The target is a type II toxin-antitoxin system RelE/ParE family toxin from a Candidatus Bathyarchaeota archaeon.

Target sequence: MTYTVLLSRQAENFYKKLNTPLKDKVREALIALQNQPRLGKPLHGDLKGNYSIRIGKIRIIYSVSEKDKTIYTVAIGPRKTVYQK

Starting nanobody, numbered sequentially along the chain: QVQLVESGGGLVQAGGSLRLSCAASGRTSSIYFVGWFRQAQGKEREFVATIAWILGITYYTNSVKGRFTISRDDATNTVYLQMNSLKPEDTAIYYCAALVRFRPVRISRPSSYDYWGQGTQVTVSS

Modelled complex:
Amino acid sequence: MTYTVLLSRQAENFYKKLNTPLKDKVREALIALQNQPRLGKPLHGDLKGNYSIRIGKIRIIYSVSEKDKTIYTVAIGPRKTVYQK
Amino acid sequence: QVQLVESGGGLVQAGGSLRLSCAASGRTSSIYFVGWFRQAQGKEREFVATIAWILGITYYTNSVKGRFTISRDDATNTVYLQMNSLKPEDTAIYYCAALVRFRPVRISRPSSYDYWGQGTQVTVSS
Repeated sequence: MTYTVLLSRQAENFYKKLNTPLKDKVREALIALQNQPRLGKPLHGDLKGNYSIRIGKIRIIYSVSEKDKTIYTVAIGPRKTVYQK
Repeated sequence: QVQLVESGGGLVQAGGSLRLSCAASGRTSSIYFVGWFRQAQGKEREFVATIAWILGITYYTNSVKGRFTISRDDATNTVYLQMNSLKPEDTAIYYCAALVRFRPVRISRPSSYDYWGQGTQVTVSS
């Protein structure tokens, strides 16, 4: 029913630097993902198989493993940088 | 540290409508979700609907989809449950609840919610 959410090192480091209002938004989004993993927009091209959720000017990039019942958060960051990594 | 006050319950005939309100006060900046649960006589408290406090993402139990709508008014920190096409089976005490702790949780479980209102009775007559 609910999924585990794991953050990559990049995602965790970026998250820790966010101000409190943005941290709260990210936390809320992560809770939502645990209950509805395909909430984000599916990505294409080189990022095929991943999803994106927009929170203001930042994005959360993640993939969903049905085998592991886990959401792997690959990156959190501004649009410019998060899609390049 | 979050207070919730429900209002808007009452007696209504089947097929009718009611709008419940849940006014939040206190440390409302700590809220992640506000949900509605209900408890019918002799039954356990069950999930109805919940809304993400900031992002507005909504979730509903299957039996109310298409009939109930949950929404939030940012200006007043109030969450509404618009209940249409009411059925006698919807008769219950309706509680609003706030989820304020970040942890792995199921948003449809009462134990995931940290603060609760006192409840408001909804009675649907046939």

Every structure and binding effect described here comes from prediction, and none has been measured.

What happens when the starting nanobody takes Ile57Met in CDR2?

Prediction: affinity is about the same. One hydrophobic side chain replaces another, and the binder has no reliably modelled position on the target with either, so there are no contacts to compare. The starting design stays.

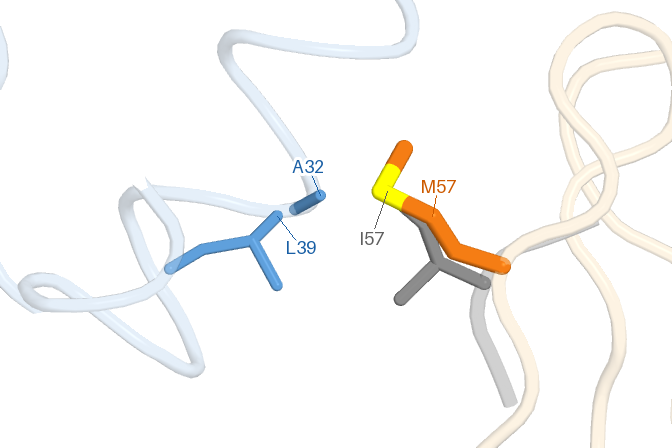
Ile57Met near target Ala32 and Leu39, with the old side chain in gray, the new one in orange and target residues in blue. Throughout, dashed lines are the polar contacts of just the one model drawn; only those that persist from model to model count as bonds in the text.

How does the binder respond to Leu55Phe and Tyr59Arg, both in CDR2?

Prediction: affinity is lower. The pair adds an aromatic ring at one position and trades a ring for a positive charge at the other. The binding mode remains uncertain, which leaves the loss unexplained, and neither substitution is kept.

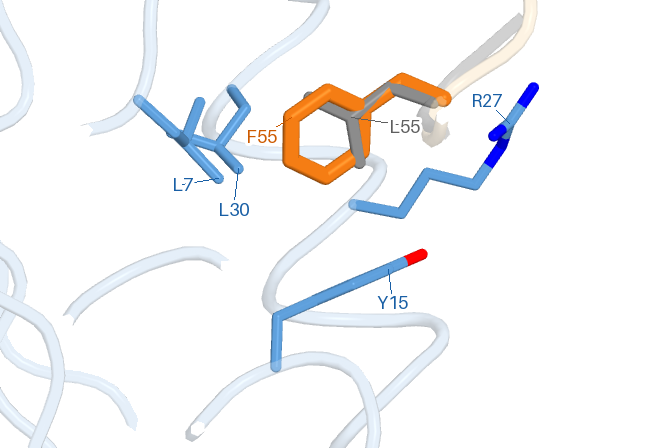
Leu55Phe with target Leu7, Tyr15, Arg27 and Leu30, the old binder overlaid on the new pose.

What does Phe102Met do in CDR3?

Prediction: this design has lower affinity than the start. Methionine is still hydrophobic but lacks the flat, rigid ring. That may matter, although without a dependable pose no contact can be held responsible.

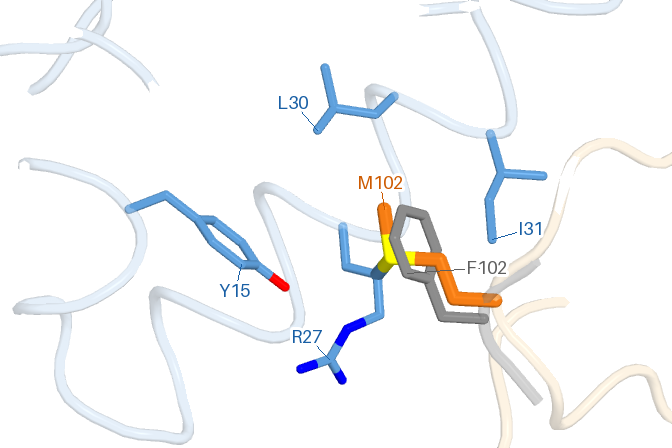
Phe102Met beside target Tyr15, Arg27, Leu30 and Ile31.

What about Leu55Arg on its own?

Prediction: lower affinity results, again with no settled pose. Because this substitution comes alone, it shows that the starting CDR2 favors leucine over a long, charged side chain here, though it does not show why.

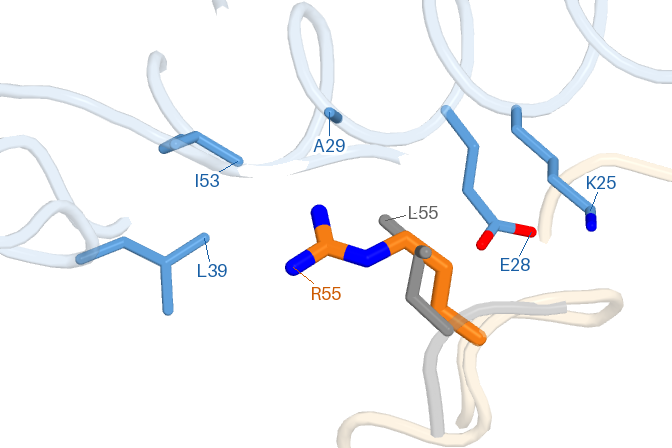
Leu55Arg near target Lys25, Glu28, Ala29 and Leu39.

How do Arg103Tyr and Arg106Lys in CDR3 fare together?

Prediction: they lower affinity. The first removes a positive charge and the second keeps one on a different side chain. The model still cannot place the binder with confidence, and the starting design remains the best design so far.

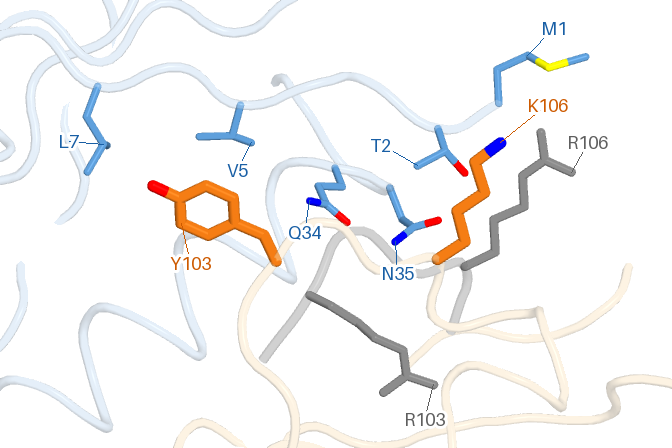
Arg103Tyr and Arg106Lys with target Thr2, Val5, Leu7, Gln34 and Asn35.

What comes of Tyr32Leu in CDR1 with Ser108Pro in CDR3?

Prediction: affinity is much higher. A defined pose appears, with binder Leu32 lying against Arg27 and Glu28 on a target helix and binder Pro108 against target Asn35, farther along it. Leucine may fit the hydrocarbon stems of those charged side chains better than tyrosine, while proline restricts the backbone and may hold CDR3 in a useful shape. This design cannot divide the credit between them, and both go forward.

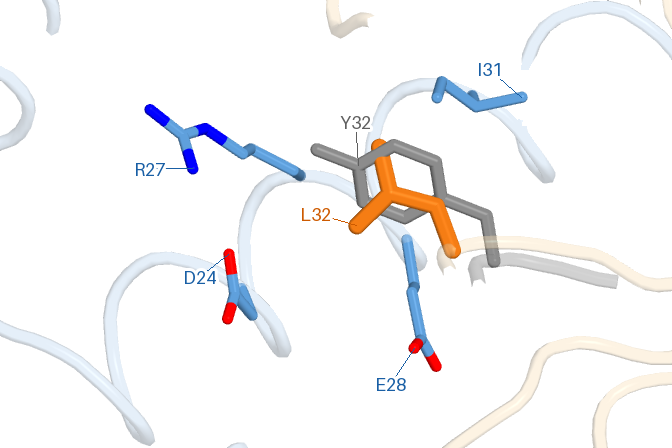
Tyr32Leu beside target Asp24, Arg27, Glu28 and Ile31.

What follows from Trp53Met and Tyr59Thr in CDR2, with Leu99Ile and Phe102Leu in CDR3?

Prediction: affinity is lower than in the best design so far. Binder Phe102 rests against target Arg27, Leu30 and Ile31, whereas leucine only grazes Arg27. Binder positions 53 and 99 stay at the margins of target Glu28 and Ile31, respectively.

The pose shifts, and CDR3 loses the backbone hydrogen bond from Val105 to target Gln34, along with the contacts of Arg106 with target Thr2 and Ile107 with target Ile31. Binder Thr59 does gain a hydrogen bond to target Gln36 and contact with Asn35, and binder Arg101 forms a salt bridge with target Asp24. The CDR3 losses seem to outweigh these gains, and the set is dropped.

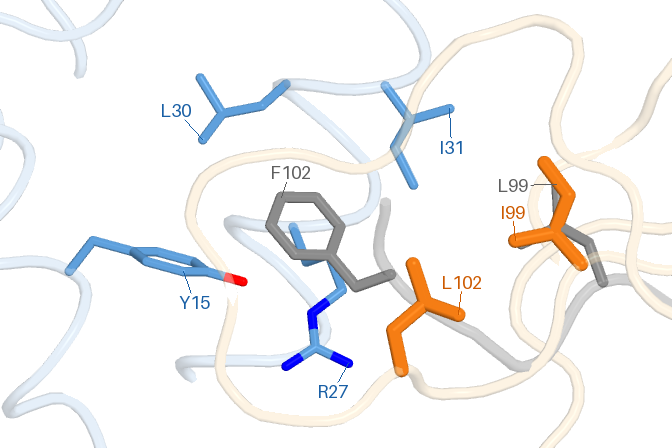
Phe102Leu and Leu99Ile with target Tyr15, Arg27, Leu30 and Ile31.

What does reversing a charge in CDR3 with Arg106Glu do?

Prediction: affinity is higher. Both side chains touch target Thr2, so the contacts do not account for the gain. The target is rich in lysine and arginine, and a less positive loop may suit it better, but that is only an inference. Glu106 joins the best design so far.

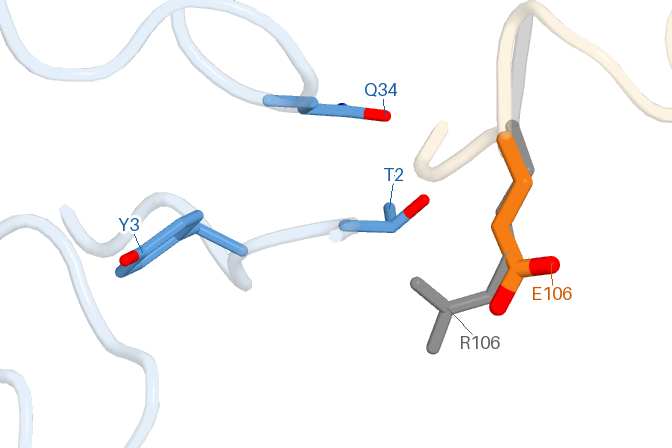
Arg106Glu near target Thr2, Tyr3 and Gln34.

How does the design fare with Leu32Ile and Phe33Tyr in CDR1, Thr58Ile in CDR2 and Pro108Leu in CDR3?

Prediction: the combination has lower affinity. Binder Leu32 now spans target Asp24, Arg27 and Glu28, but isoleucine, which branches closer to the backbone, reaches only Arg27. Binder Tyr33 adds a hydrogen bond to the backbone of target Glu28 while giving up target Ala32. Position 58 keeps its backbone hydrogen bond to target Gln36, and position 108 still meets target Asn35.

Elsewhere, binder Ile57 gains target Ala29, but binder Leu55 leaves target Glu28 and Ala29, and binder Phe102 leaves target Leu30. A looser fit along the helix is the likely cost, and nothing is kept.

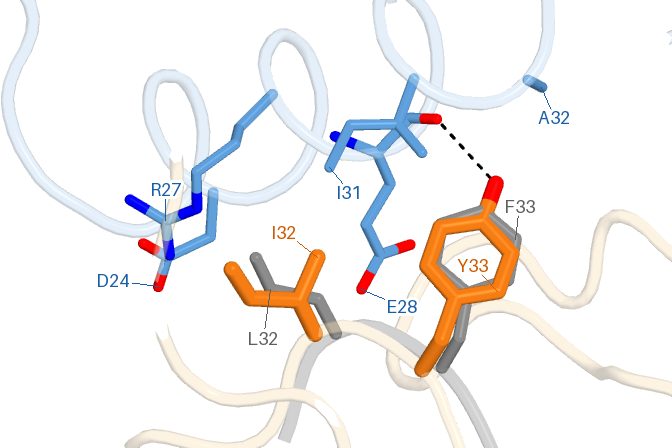
Phe33Tyr and Leu32Ile with target Asp24, Arg27, Glu28, Ile31 and Ala32.

What is the effect of Ala52Lys in CDR2 with Phe102Glu in CDR3?

Prediction: affinity is far lower, and the pose is no longer reliable. Binder Ala52 sits against target Glu28, where lysine offers an opposite charge but may have no room. Binder Phe102 covers target Tyr15, Arg27, Leu30 and Ile31, a largely nonpolar patch that would poorly accommodate a carboxylate. Either substitution could be responsible.

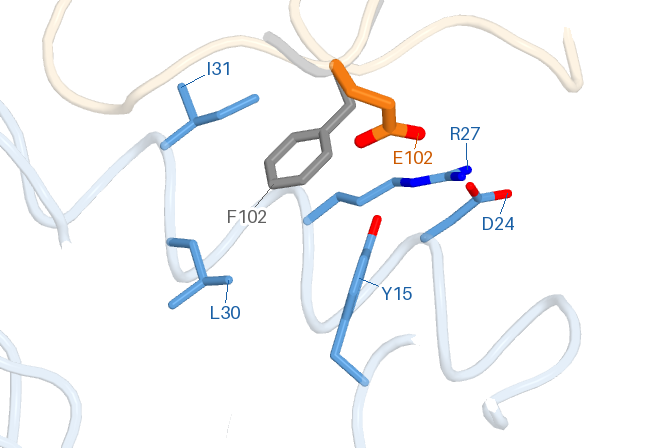
Phe102Glu overlaid on the earlier pose, with target Tyr15, Arg27, Leu30 and Ile31.

What happens with Phe33Trp in CDR1, Trp53Arg and Tyr59His in CDR2, and Pro110Ala in CDR3?

Prediction: much higher affinity results. Binder Trp33 lays a larger ring over the same target residues as phenylalanine: Glu28, Ile31 and Ala32. Where binder Trp53 only brushes target Glu28, Arg53 makes a backbone hydrogen bond to it. Binder His59 keeps tyrosine's contacts with target Asn35 and Gln36. Binder Pro110 has no consistent partner, but Ala110 touches target Gln34 and makes a backbone hydrogen bond to it, perhaps because alanine has the amide hydrogen that proline lacks.

As the pose shifts, binder Leu99 settles against target Ile31 and binder Arg101 forms a salt bridge with target Asp24. Binder Leu55 loses its packing with target Glu28, and binder Phe102 leaves target Tyr15 and Arg27. No single substitution can claim the gain, and all four pass into the best design so far.

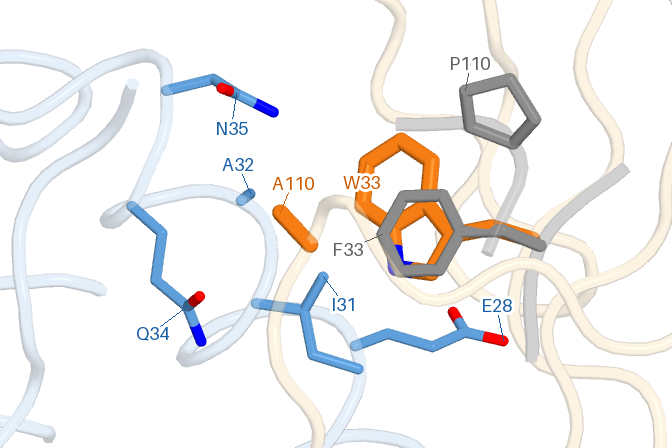
Phe33Trp and Pro110Ala with target Glu28, Ile31, Ala32, Gln34 and Asn35.

What do Leu32Phe in CDR1, Ala52Lys and Leu55Met in CDR2, and Leu99Ile in CDR3 do together?

Prediction: affinity is much lower, with no trustworthy pose. All four original residues touch the target: Leu32 at Asp24, Arg27 and Glu28, Ala52 at Glu28, Leu55 at Lys25 and Ala29, and Leu99 at Ile31. Both designs containing Ala52Lys lose their pose, which suggests crowding at that position, although it is never tested alone.

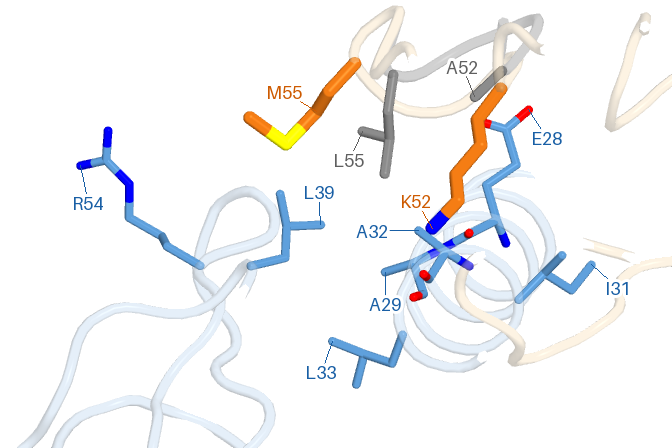
Leu55Met and Ala52Lys overlaid on the earlier pose, with target Glu28, Ala29, Ala32 and Leu39.

What if Pro108Ser alone restores the starting residue in CDR3?

Prediction: affinity is far lower. Binder Pro108 fits against target Ile31 and makes a backbone hydrogen bond to target Gln34, while serine merely skims target Asn35. The pose moves, separating binder Trp33 from target Glu28, His59 from target Gln36 and Leu99 from target Ile31. Binder Phe102 gains target Tyr15, Arg27 and Ile31 without making up the difference.

This design isolates the value of proline, which stays. Changes across all three loops suggest that its rigid ring helps position the whole binder.

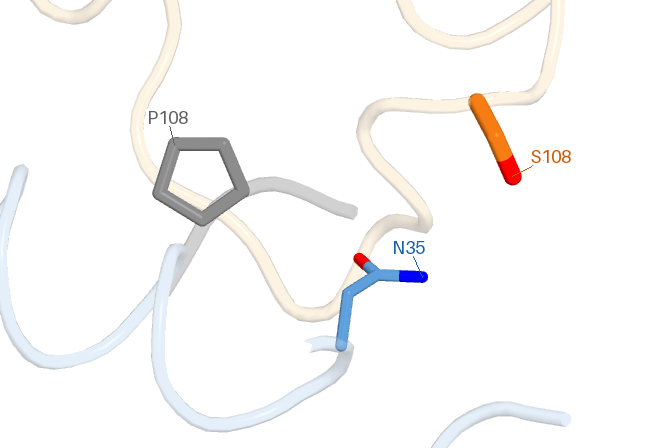
Pro108Ser near target Asn35, the old binder overlaid on the new pose.

How does Ser111Arg in CDR3 affect the design?

Prediction: it gives lower affinity. Neither side chain contacts the target consistently, so the effect is probably indirect, through loop shape or added positive charge. Binder Phe102 gains target Arg27, but packing is lost between binder Leu99 and target Ile31, binder Arg101 and target Asp24, and binder Ile107 and target Leu30. Serine is retained.

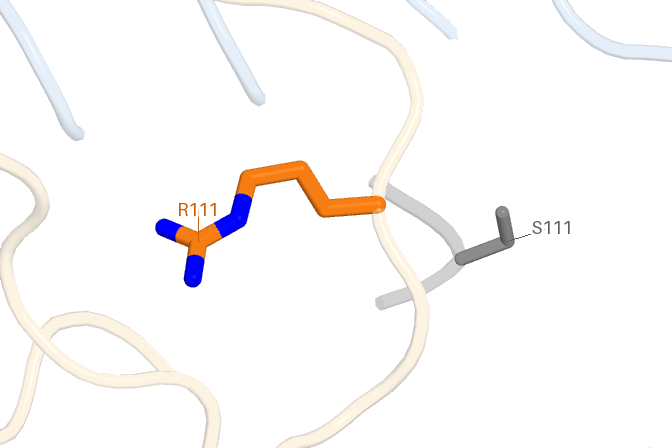
Ser111Arg with the old binder overlaid on the new pose and no target residue near enough to draw.

What comes of Leu32Ile and Trp33Phe in CDR1, Ile54Ala in CDR2 and Ala110Pro in CDR3?

Prediction: the design has much lower affinity, and its placement becomes uncertain. Binder Ile54 lies along target Asp24, Lys25 and Glu28, a stretch that alanine is probably too short to cover. Proline at 110 may forfeit the backbone hydrogen bond to target Gln34, and the CDR1 substitutions reshape the surface that meets target Glu28. Their separate costs are unknown.

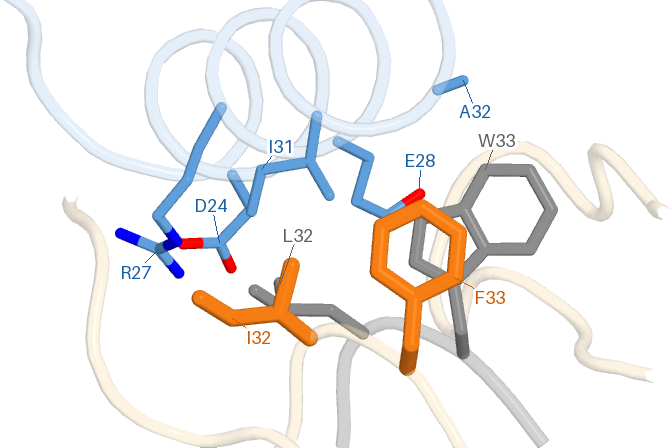
Leu32Ile and Trp33Phe with target Asp24, Arg27, Glu28, Ile31 and Ala32.

How do Ile31Leu and Leu32Gly in CDR1 fare with Arg101Tyr and Arg109Ser in CDR3?

Prediction: affinity is far lower, and no clear pose remains. Binder Ile31 and Arg109 only graze target Glu28 and Gln34, respectively, so the other substitutions are likelier causes. Glycine removes the side chain that spans target Asp24, Arg27 and Glu28. Tyrosine at 101 relieves a close approach of like charges with target Arg27, but cannot form the salt bridge with target Asp24.

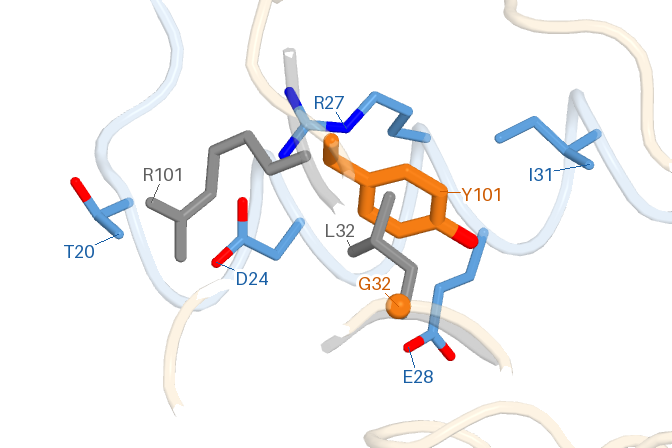
Arg101Tyr and Leu32Gly with target Thr20, Asp24, Arg27, Glu28 and Ile31.

What follows from Ser29Thr in CDR1, Arg53Ser and Ile57Leu in CDR2, and Leu99Tyr in CDR3?

Prediction: much lower affinity results, without a dependable pose. In the best design so far, binder Ser29 just reaches target Asp24, Arg53 makes its backbone hydrogen bond to target Glu28, Ile57 rests on target Ala32 and Leu39, and Leu99 meets target Ile31. Tyrosine may be too bulky for that last site, and serine removes a positive charge near Glu28, but neither explanation is isolated. The set is dropped.

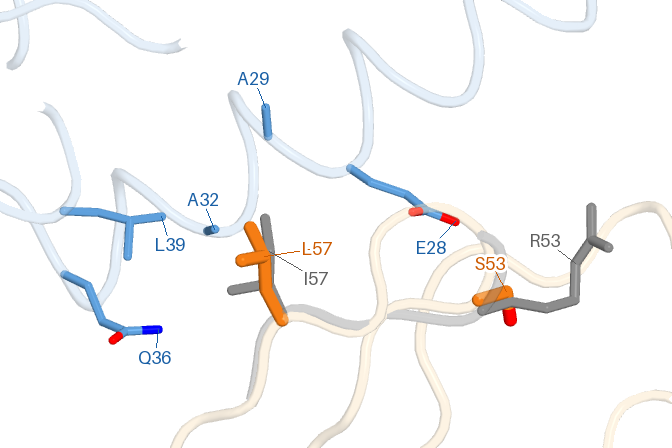
Ile57Leu and Arg53Ser overlaid on the earlier pose, with target Glu28, Ala29, Ala32, Gln36 and Leu39.

The best design overall carries Tyr32Leu, Phe33Trp, Trp53Arg, Tyr59His, Arg106Glu, Ser108Pro and Pro110Ala. Its predicted affinity is much higher than that of the start, and its interface is modelled with confidence.

Final sequence: QVQLVESGGGLVQAGGSLRLSCAASGRTSSILWVGWFRQAQGKEREFVATIARILGITHYTNSVKGRFTISRDDATNTVYLQMNSLKPEDTAIYYCAALVRFRPVEIPRASSYDYWGQGTQVTVSS

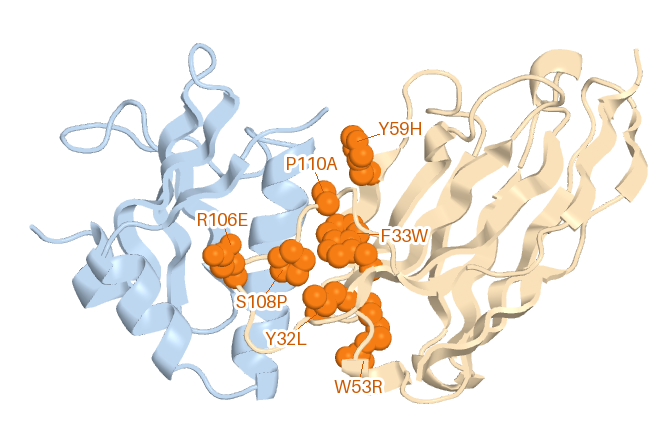
The final complex, with the target in pale blue, the binder in pale orange and the side chains that differ from the start as orange spheres.

What, then, does this target want from a binder? The predictions favor close, mostly hydrophobic coverage of its helix from Asp24 to Asn35. Binder Leu32, Trp33, a small Ala52, Ile54 and Leu55 cover the surface around target Glu28. Binder Leu99, Ile107 and Pro108 supply nonpolar side chains for target Tyr15, Leu30 and Ile31, and binder Ile57 does so for target Ala32 and Leu39.

The favored polar contacts are largely backbone hydrogen bonds, from binder positions 53 to 55 to target Glu28, from 58 to target Gln36, and from 108 and 110 to target Gln34. Binder Arg101 adds a salt bridge with target Asp24, and His59 meets target Asn35 and Gln36.

Single substitutions give the firmest guidance, favoring proline over serine at binder position 108, glutamate over arginine at 106, and the avoidance of arginine at 111 and, in the starting design, at 55. Evidence from combined substitutions also argues, less firmly, against lysine at 52, proline at 110, and reshaping the leucines at 32 and 99.